The surface that this nanobody is to cover is made mostly of helices, bordered by a loop and a short stretch of strand, and it mixes small nonpolar side chains with charged ones. It belongs to a Mor transcription activator domain-containing protein from Rhodanobacteraceae. All structures and outcomes here are computed, with effects on binding inferred from modelled complexes rather than measured.

Target sequence: MTDLHAAIDAGDLPPRLAALAELIGLPAMLRLVEARGGTRVYVPDVASADHWLARLIGLPAMEQLVAEHSRDYIELDRAAAALRAARDRKIVADNAAGTSTATLALENGLTQRQVFNILARTGGPVADQRDLFQQSR

Starting nanobody: DVQLVESGGGLVQPGGSLRLSCAASESISRIKILAWYRQGPGEQRELVAVISGSGSANYADSVKGRFTISRDNAKNMVYLLMSNLRPEDTAVYYCNRLNKEPWGQGTQVTVSS

Numbering runs sequentially along each chain, not by an antibody scheme. Each candidate is compared with the baseline, the best design so far, and every swap is in the binder. The starting nanobody has no reliably predicted placement on the target.

The first candidate, Ile33Val + Asn99Pro, scores below the baseline. It trims a nonpolar side chain in CDR1 and replaces a CDR3 amide with a ring that restricts the backbone. Neither design docks convincingly, so contacts cannot explain the difference.

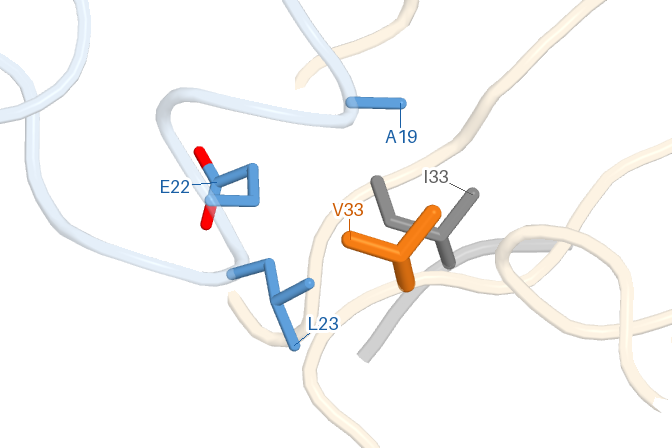
Ile33Val with target Ala19, Glu22 and Leu23, showing the old side chain in gray, the new one in orange and target residues in blue. Dashes in these pictures mark polar contacts in a single prediction; only those that persist from model to model count as bonds in the text.

With Val50Ser + Ser52Val, predicted binding is weaker. A nonpolar group and a hydroxyl trade places in CDR2, and the complex remains uncertain.

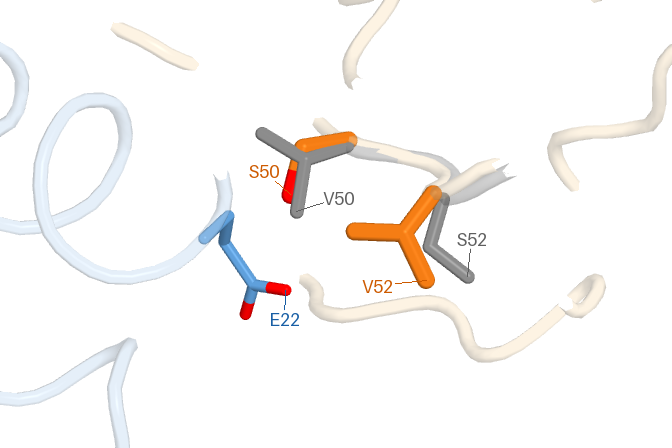
Val50Ser + Ser52Val with target Glu22, the old binder overlaid on the new pose.

Ser52Arg + Leu98Tyr + Asn99Tyr scores below the baseline. It brings a long positive side chain to CDR2 and neighbouring aromatic rings to CDR3, but no dependable interface forms.

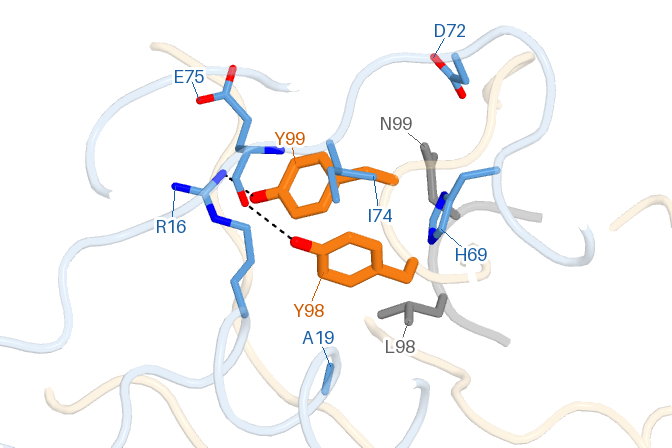
Leu98Tyr + Asn99Tyr with target Arg16, Ala19, His69 and Ile74.

For Ser52Asp + Tyr59Gln + Lys100Glu, predicted binding is weaker. CDR2 and CDR3 both become more negative, yet without a trustworthy placement we cannot blame any particular repulsion.

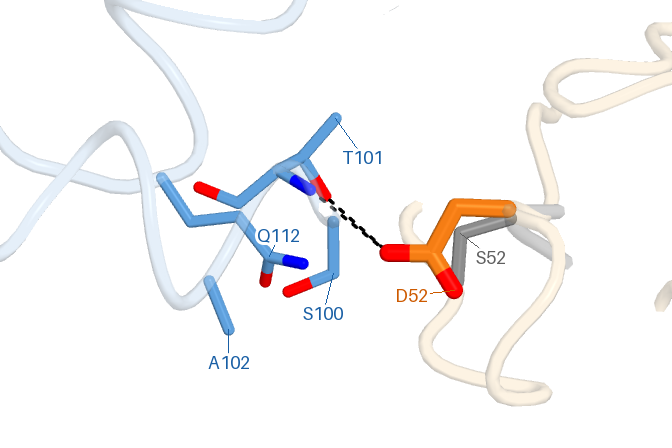
Ser52Asp with target Ser100, Thr101, Ala102 and Gln112, the old binder overlaid on the new pose.

Lys32Arg + Ile33Val + Tyr59Asp + Asn99Leu comes in below the baseline. These swaps reach all three CDRs, including the loss of a ring in CDR2 and an amide in CDR3, and leave the docking unresolved.

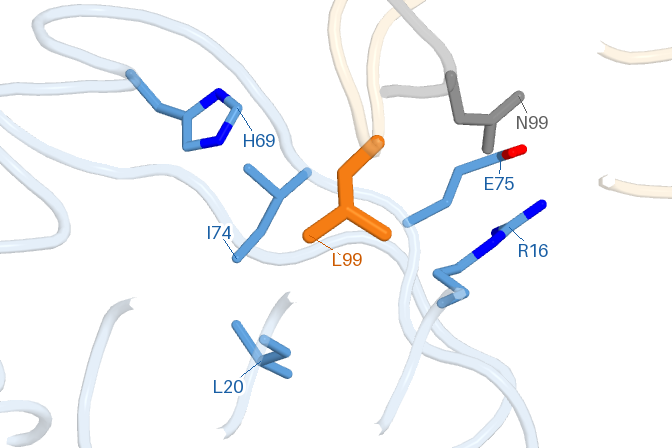
Asn99Leu with target Arg16, Leu20, His69 and Ile74, the old binder overlaid on the new pose.

Val50Phe + Lys100Asn gives weaker predicted binding. CDR2 gains aromatic bulk and CDR3 loses a positive charge, with no reliable contacts to show which matters.

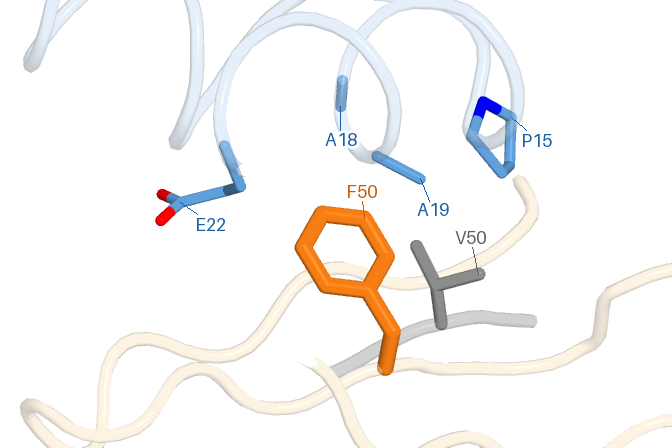
Val50Phe with target Pro15, Ala18, Ala19 and Glu22.

The candidate Lys32Asn + Gly55Ser scores below the baseline. It removes a charge from CDR1 and a flexible glycine from CDR2, and the binder's position stays in doubt.

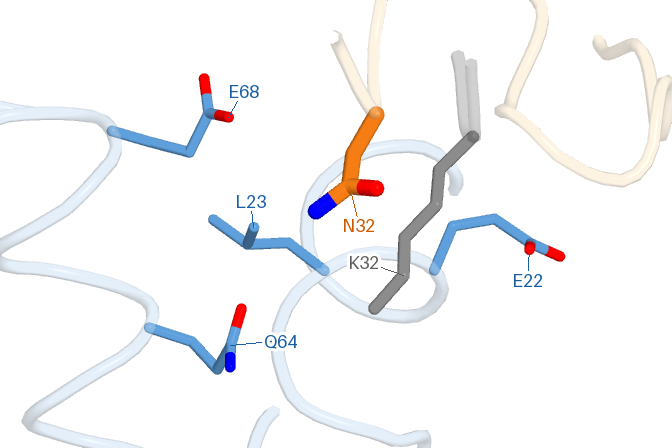
Lys32Asn with target Glu22, Leu23, Gln64 and Glu68.

With Lys32Ser + Asn58Asp + Tyr59Ser + Lys100Leu, predicted binding weakens. Dropping two lysines and adding an aspartate shifts the loops toward negative charge, again without a credible complex.

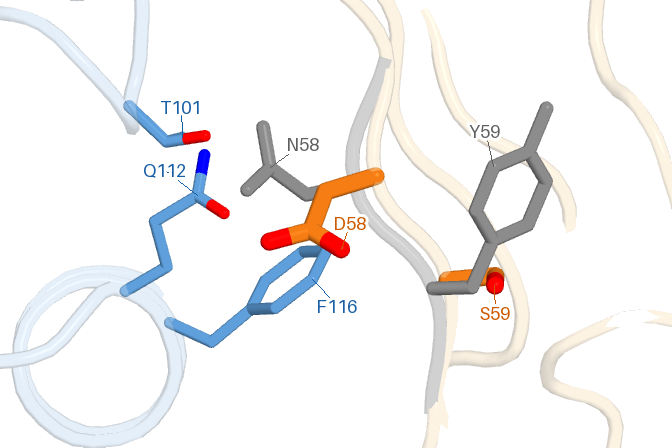
Asn58Asp + Tyr59Ser with target Thr101, Gln112 and Phe116, the old binder overlaid on the new pose.

Lys32Arg + Ile33Asn + Asn58Ile scores below the baseline. Position 33 in CDR1 turns polar while position 58 in CDR2 turns nonpolar, and the model is too uncertain to supply a reason.

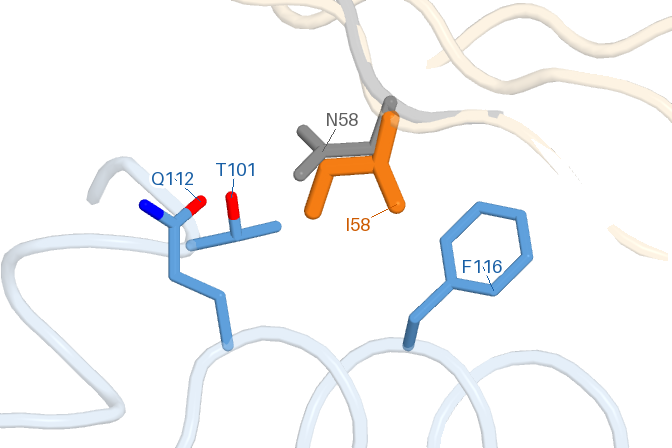
Asn58Ile with target Thr101, Gln112 and Phe116, the old binder overlaid on the new pose.

For Lys32Arg + Val50Trp + Ser52Arg + Lys100Asn, predicted binding is weaker. The much larger CDR2 side chains bring no settled placement, so the starting nanobody remains the baseline.

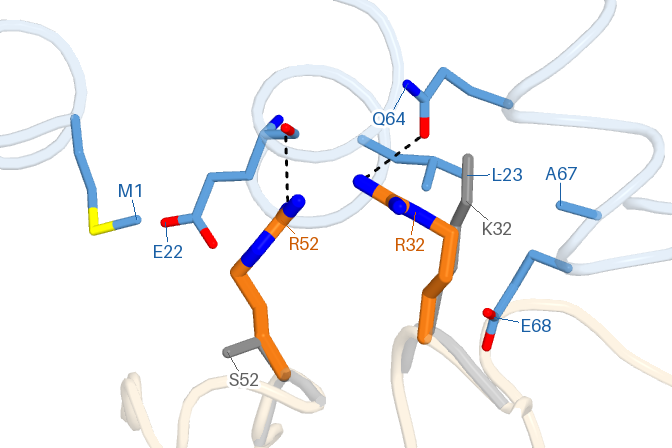
Lys32Arg + Ser52Arg with target Glu22, Leu23, Gln64 and Glu68, the old binder overlaid on the new pose.

Ile33Phe + Leu98Tyr scores above the baseline, and both swaps are carried forward. Where the old aliphatic residues had no assignable partners, there is now a defined interface. Phe33 in CDR1 rests against the target's Ala19, Glu22 and Leu23, while Tyr98 in CDR3 lies against its Arg16, Ala19 and His69. A small alanine on a helix leaves room for broad rings, which can also lean on the carbon portions of longer neighbours. That fit plausibly anchors the binder, although we cannot divide the credit. Tyr98 appeared earlier alongside Arg52 and Tyr99 without helping that candidate above the baseline, so its context evidently matters.

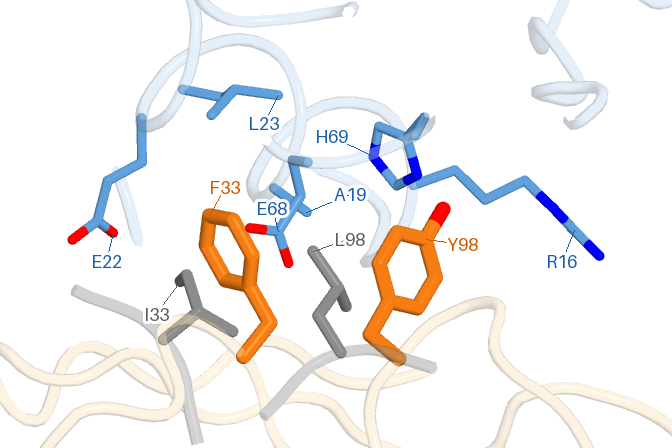
Ile33Phe + Leu98Tyr with target Arg16, Ala19, Glu22, Leu23 and His69.

With Tyr59Asn + Asn99Arg, predicted binding is weaker, and the swaps are dropped. In the baseline, Tyr59 in CDR2 only grazes the target's Pro15. Asn99 in CDR3 does more: it packs against and hydrogen-bonds to the target's His69, and also bonds to the backbone of target Tyr73. The candidate no longer docks reliably. The likelier cause is that a long, charged arginine cannot reproduce the compact amide's geometry, though neither swap is tested alone.

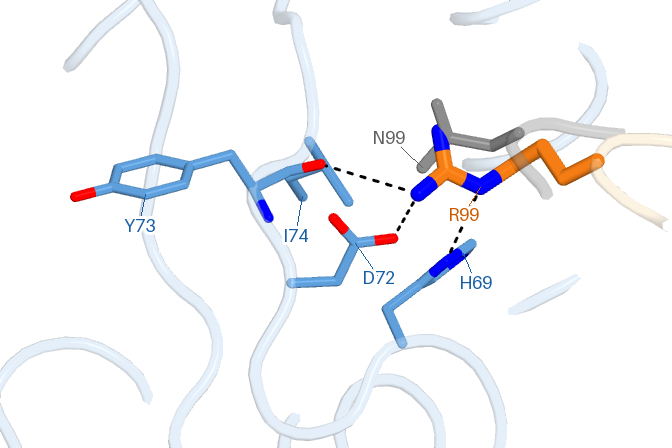
Asn99Arg with target His69, Asp72, Tyr73 and Ile74.

Ser54Asn + Ala57Gly + Tyr59Ala, all in CDR2, scores above the baseline and takes its place. Asn54 hydrogen-bonds to the target's Glu22, as the serine did. Position 57 has no consistent contact before or after, and Ala59 brushes target Pro15 just as the tyrosine did. These contacts do not explain the gain. They do suggest that the ring at 59 is dispensable, which strengthens the suspicion against Arg99 in the preceding candidate.

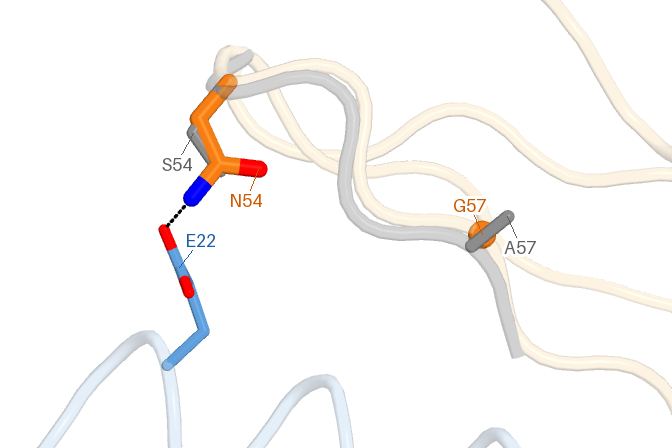
Ser54Asn + Ala57Gly with target Glu22.

For Arg30Ser + Gly53Ser + Asn54Ser + Ser56Asn, predicted binding is stronger, and this becomes the baseline. Position 30 in CDR1 and position 53 in CDR2 make no lasting target contact in either form. Position 54, back to serine, keeps its hydrogen bond to the target's Glu22. The new contact comes from CDR2 position 56, where serine had no steady partner and the longer asparagine bonds to that same glutamate. A carboxylate can accept hydrogen bonds from several directions, so the added donor may account for the gain, even though binder Asn58 loses a bond to the backbone of target Ala10.

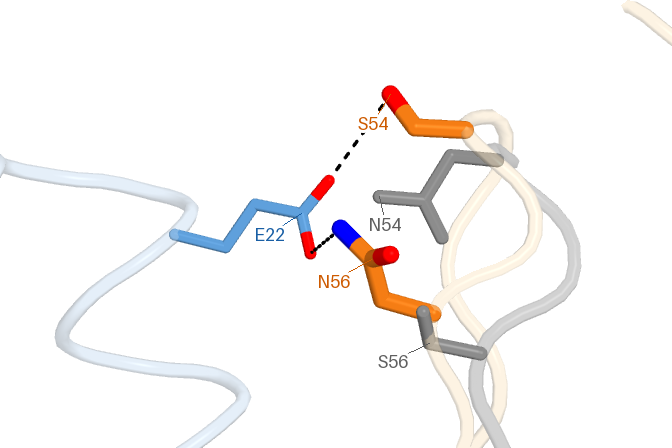
Asn54Ser + Ser56Asn with target Glu22.

Phe33Ile + Asn56Ser + Tyr98Leu scores far below the baseline and is set aside. Each swap restores a starting residue. Phe33 covers the target's Ala19, Glu22, Leu23 and, in this baseline, Glu68, whereas isoleucine reaches only Ala19 and Glu22. Leu98 keeps target Ala19 but gives up Arg16 and His69, and Ser56 loses the bond to Glu22.

The effects spread to unchanged binder residues. Ser52 and Ser54 also lose their bonds to target Glu22, with Ser52 merely packing against it. Lys32 leaves target Leu23 and bonds to Gln64, while Asn58 regains its bond to the backbone of target Ala10. The rings and the polar network therefore seem to support one placement together, though no single swap can be assigned the loss.

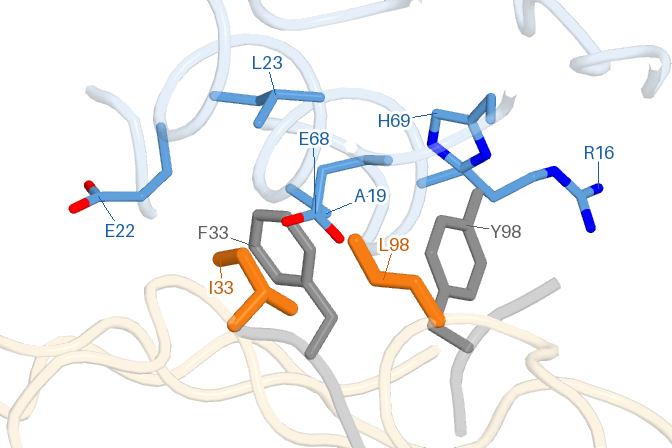
Phe33Ile + Tyr98Leu with target Arg16, Ala19, Glu22, Leu23, Glu68 and His69.

With Asn58Val + Ala59Tyr + Tyr98Ala + Asn99Gly, predicted binding is far weaker, and the baseline stands. In CDR2, Asn58 bonds to the backbone of the target's Gly11 and Leu13 and packs against Ala18, but valine has no polar side-chain group to offer. In CDR3, alanine and glycine remove the ring and the amide that meet target His69 and its surroundings. The candidate has no dependable placement. These combined losses are a more plausible cause than the return of Tyr59, which an earlier docked design accommodated.

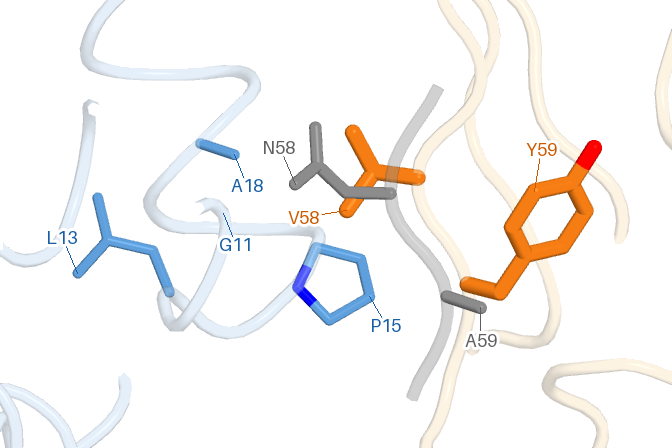
Asn58Val + Ala59Tyr with target Gly11, Leu13, Pro15 and Ala18.

The best design overall carries Arg30Ser + Ile33Phe + Gly53Ser + Ser56Asn + Ala57Gly + Tyr59Ala + Leu98Tyr relative to the start. It scores far above the starting nanobody, and its modelled interface is moderately confident.

Final nanobody: DVQLVESGGGLVQPGGSLRLSCAASESISSIKFLAWYRQGPGEQRELVAVISSSGNGNAADSVKGRFTISRDNAKNMVYLLMSNLRPEDTAVYYCNRYNKEPWGQGTQVTVSS

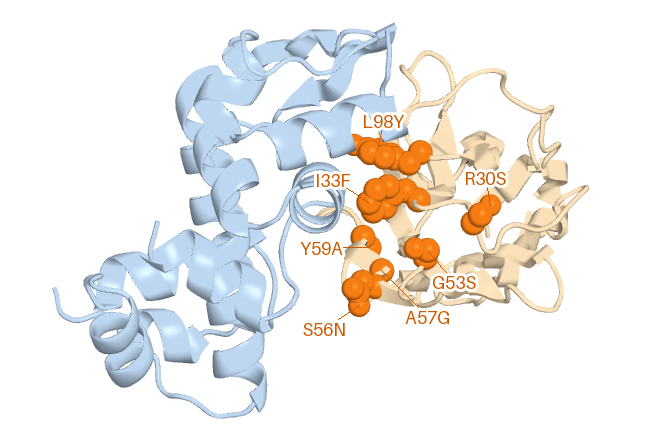
The whole final complex, with the target in pale blue, the binder in pale orange and side chains that differ from the start as orange spheres.

For this target, the predictions favor aromatic side chains at binder positions 33 and 98, phenylalanine and tyrosine here, covering the helix around target Ala19 and reaching toward Glu68 and His69. They favor compact, neutral hydrogen-bond donors around target Glu22, supplied by Ser52, Ser54 and Asn56. Asparagine also suits binder position 58, facing the target's loop backbone, and position 99, facing His69 and the strand backbone at Tyr73.

Other retained residues complete the modelled interface. Binder Val50 and framework Leu47 provide nonpolar packing on target Pro15, Lys32 leans on target Leu23, and Lys100 bonds to the backbone of target Glu68. Framework Asp61 forms a salt bridge with target Arg89, while Lys64 bonds to the backbone of target Leu13 but sits close to that arginine's like charge. Position 59 needs no bulk. What the predictions disfavor, always in combined swaps, is shrinking the rings at 33 and 98, removing donors to target Glu22, and replacing the amides at 58 and 99.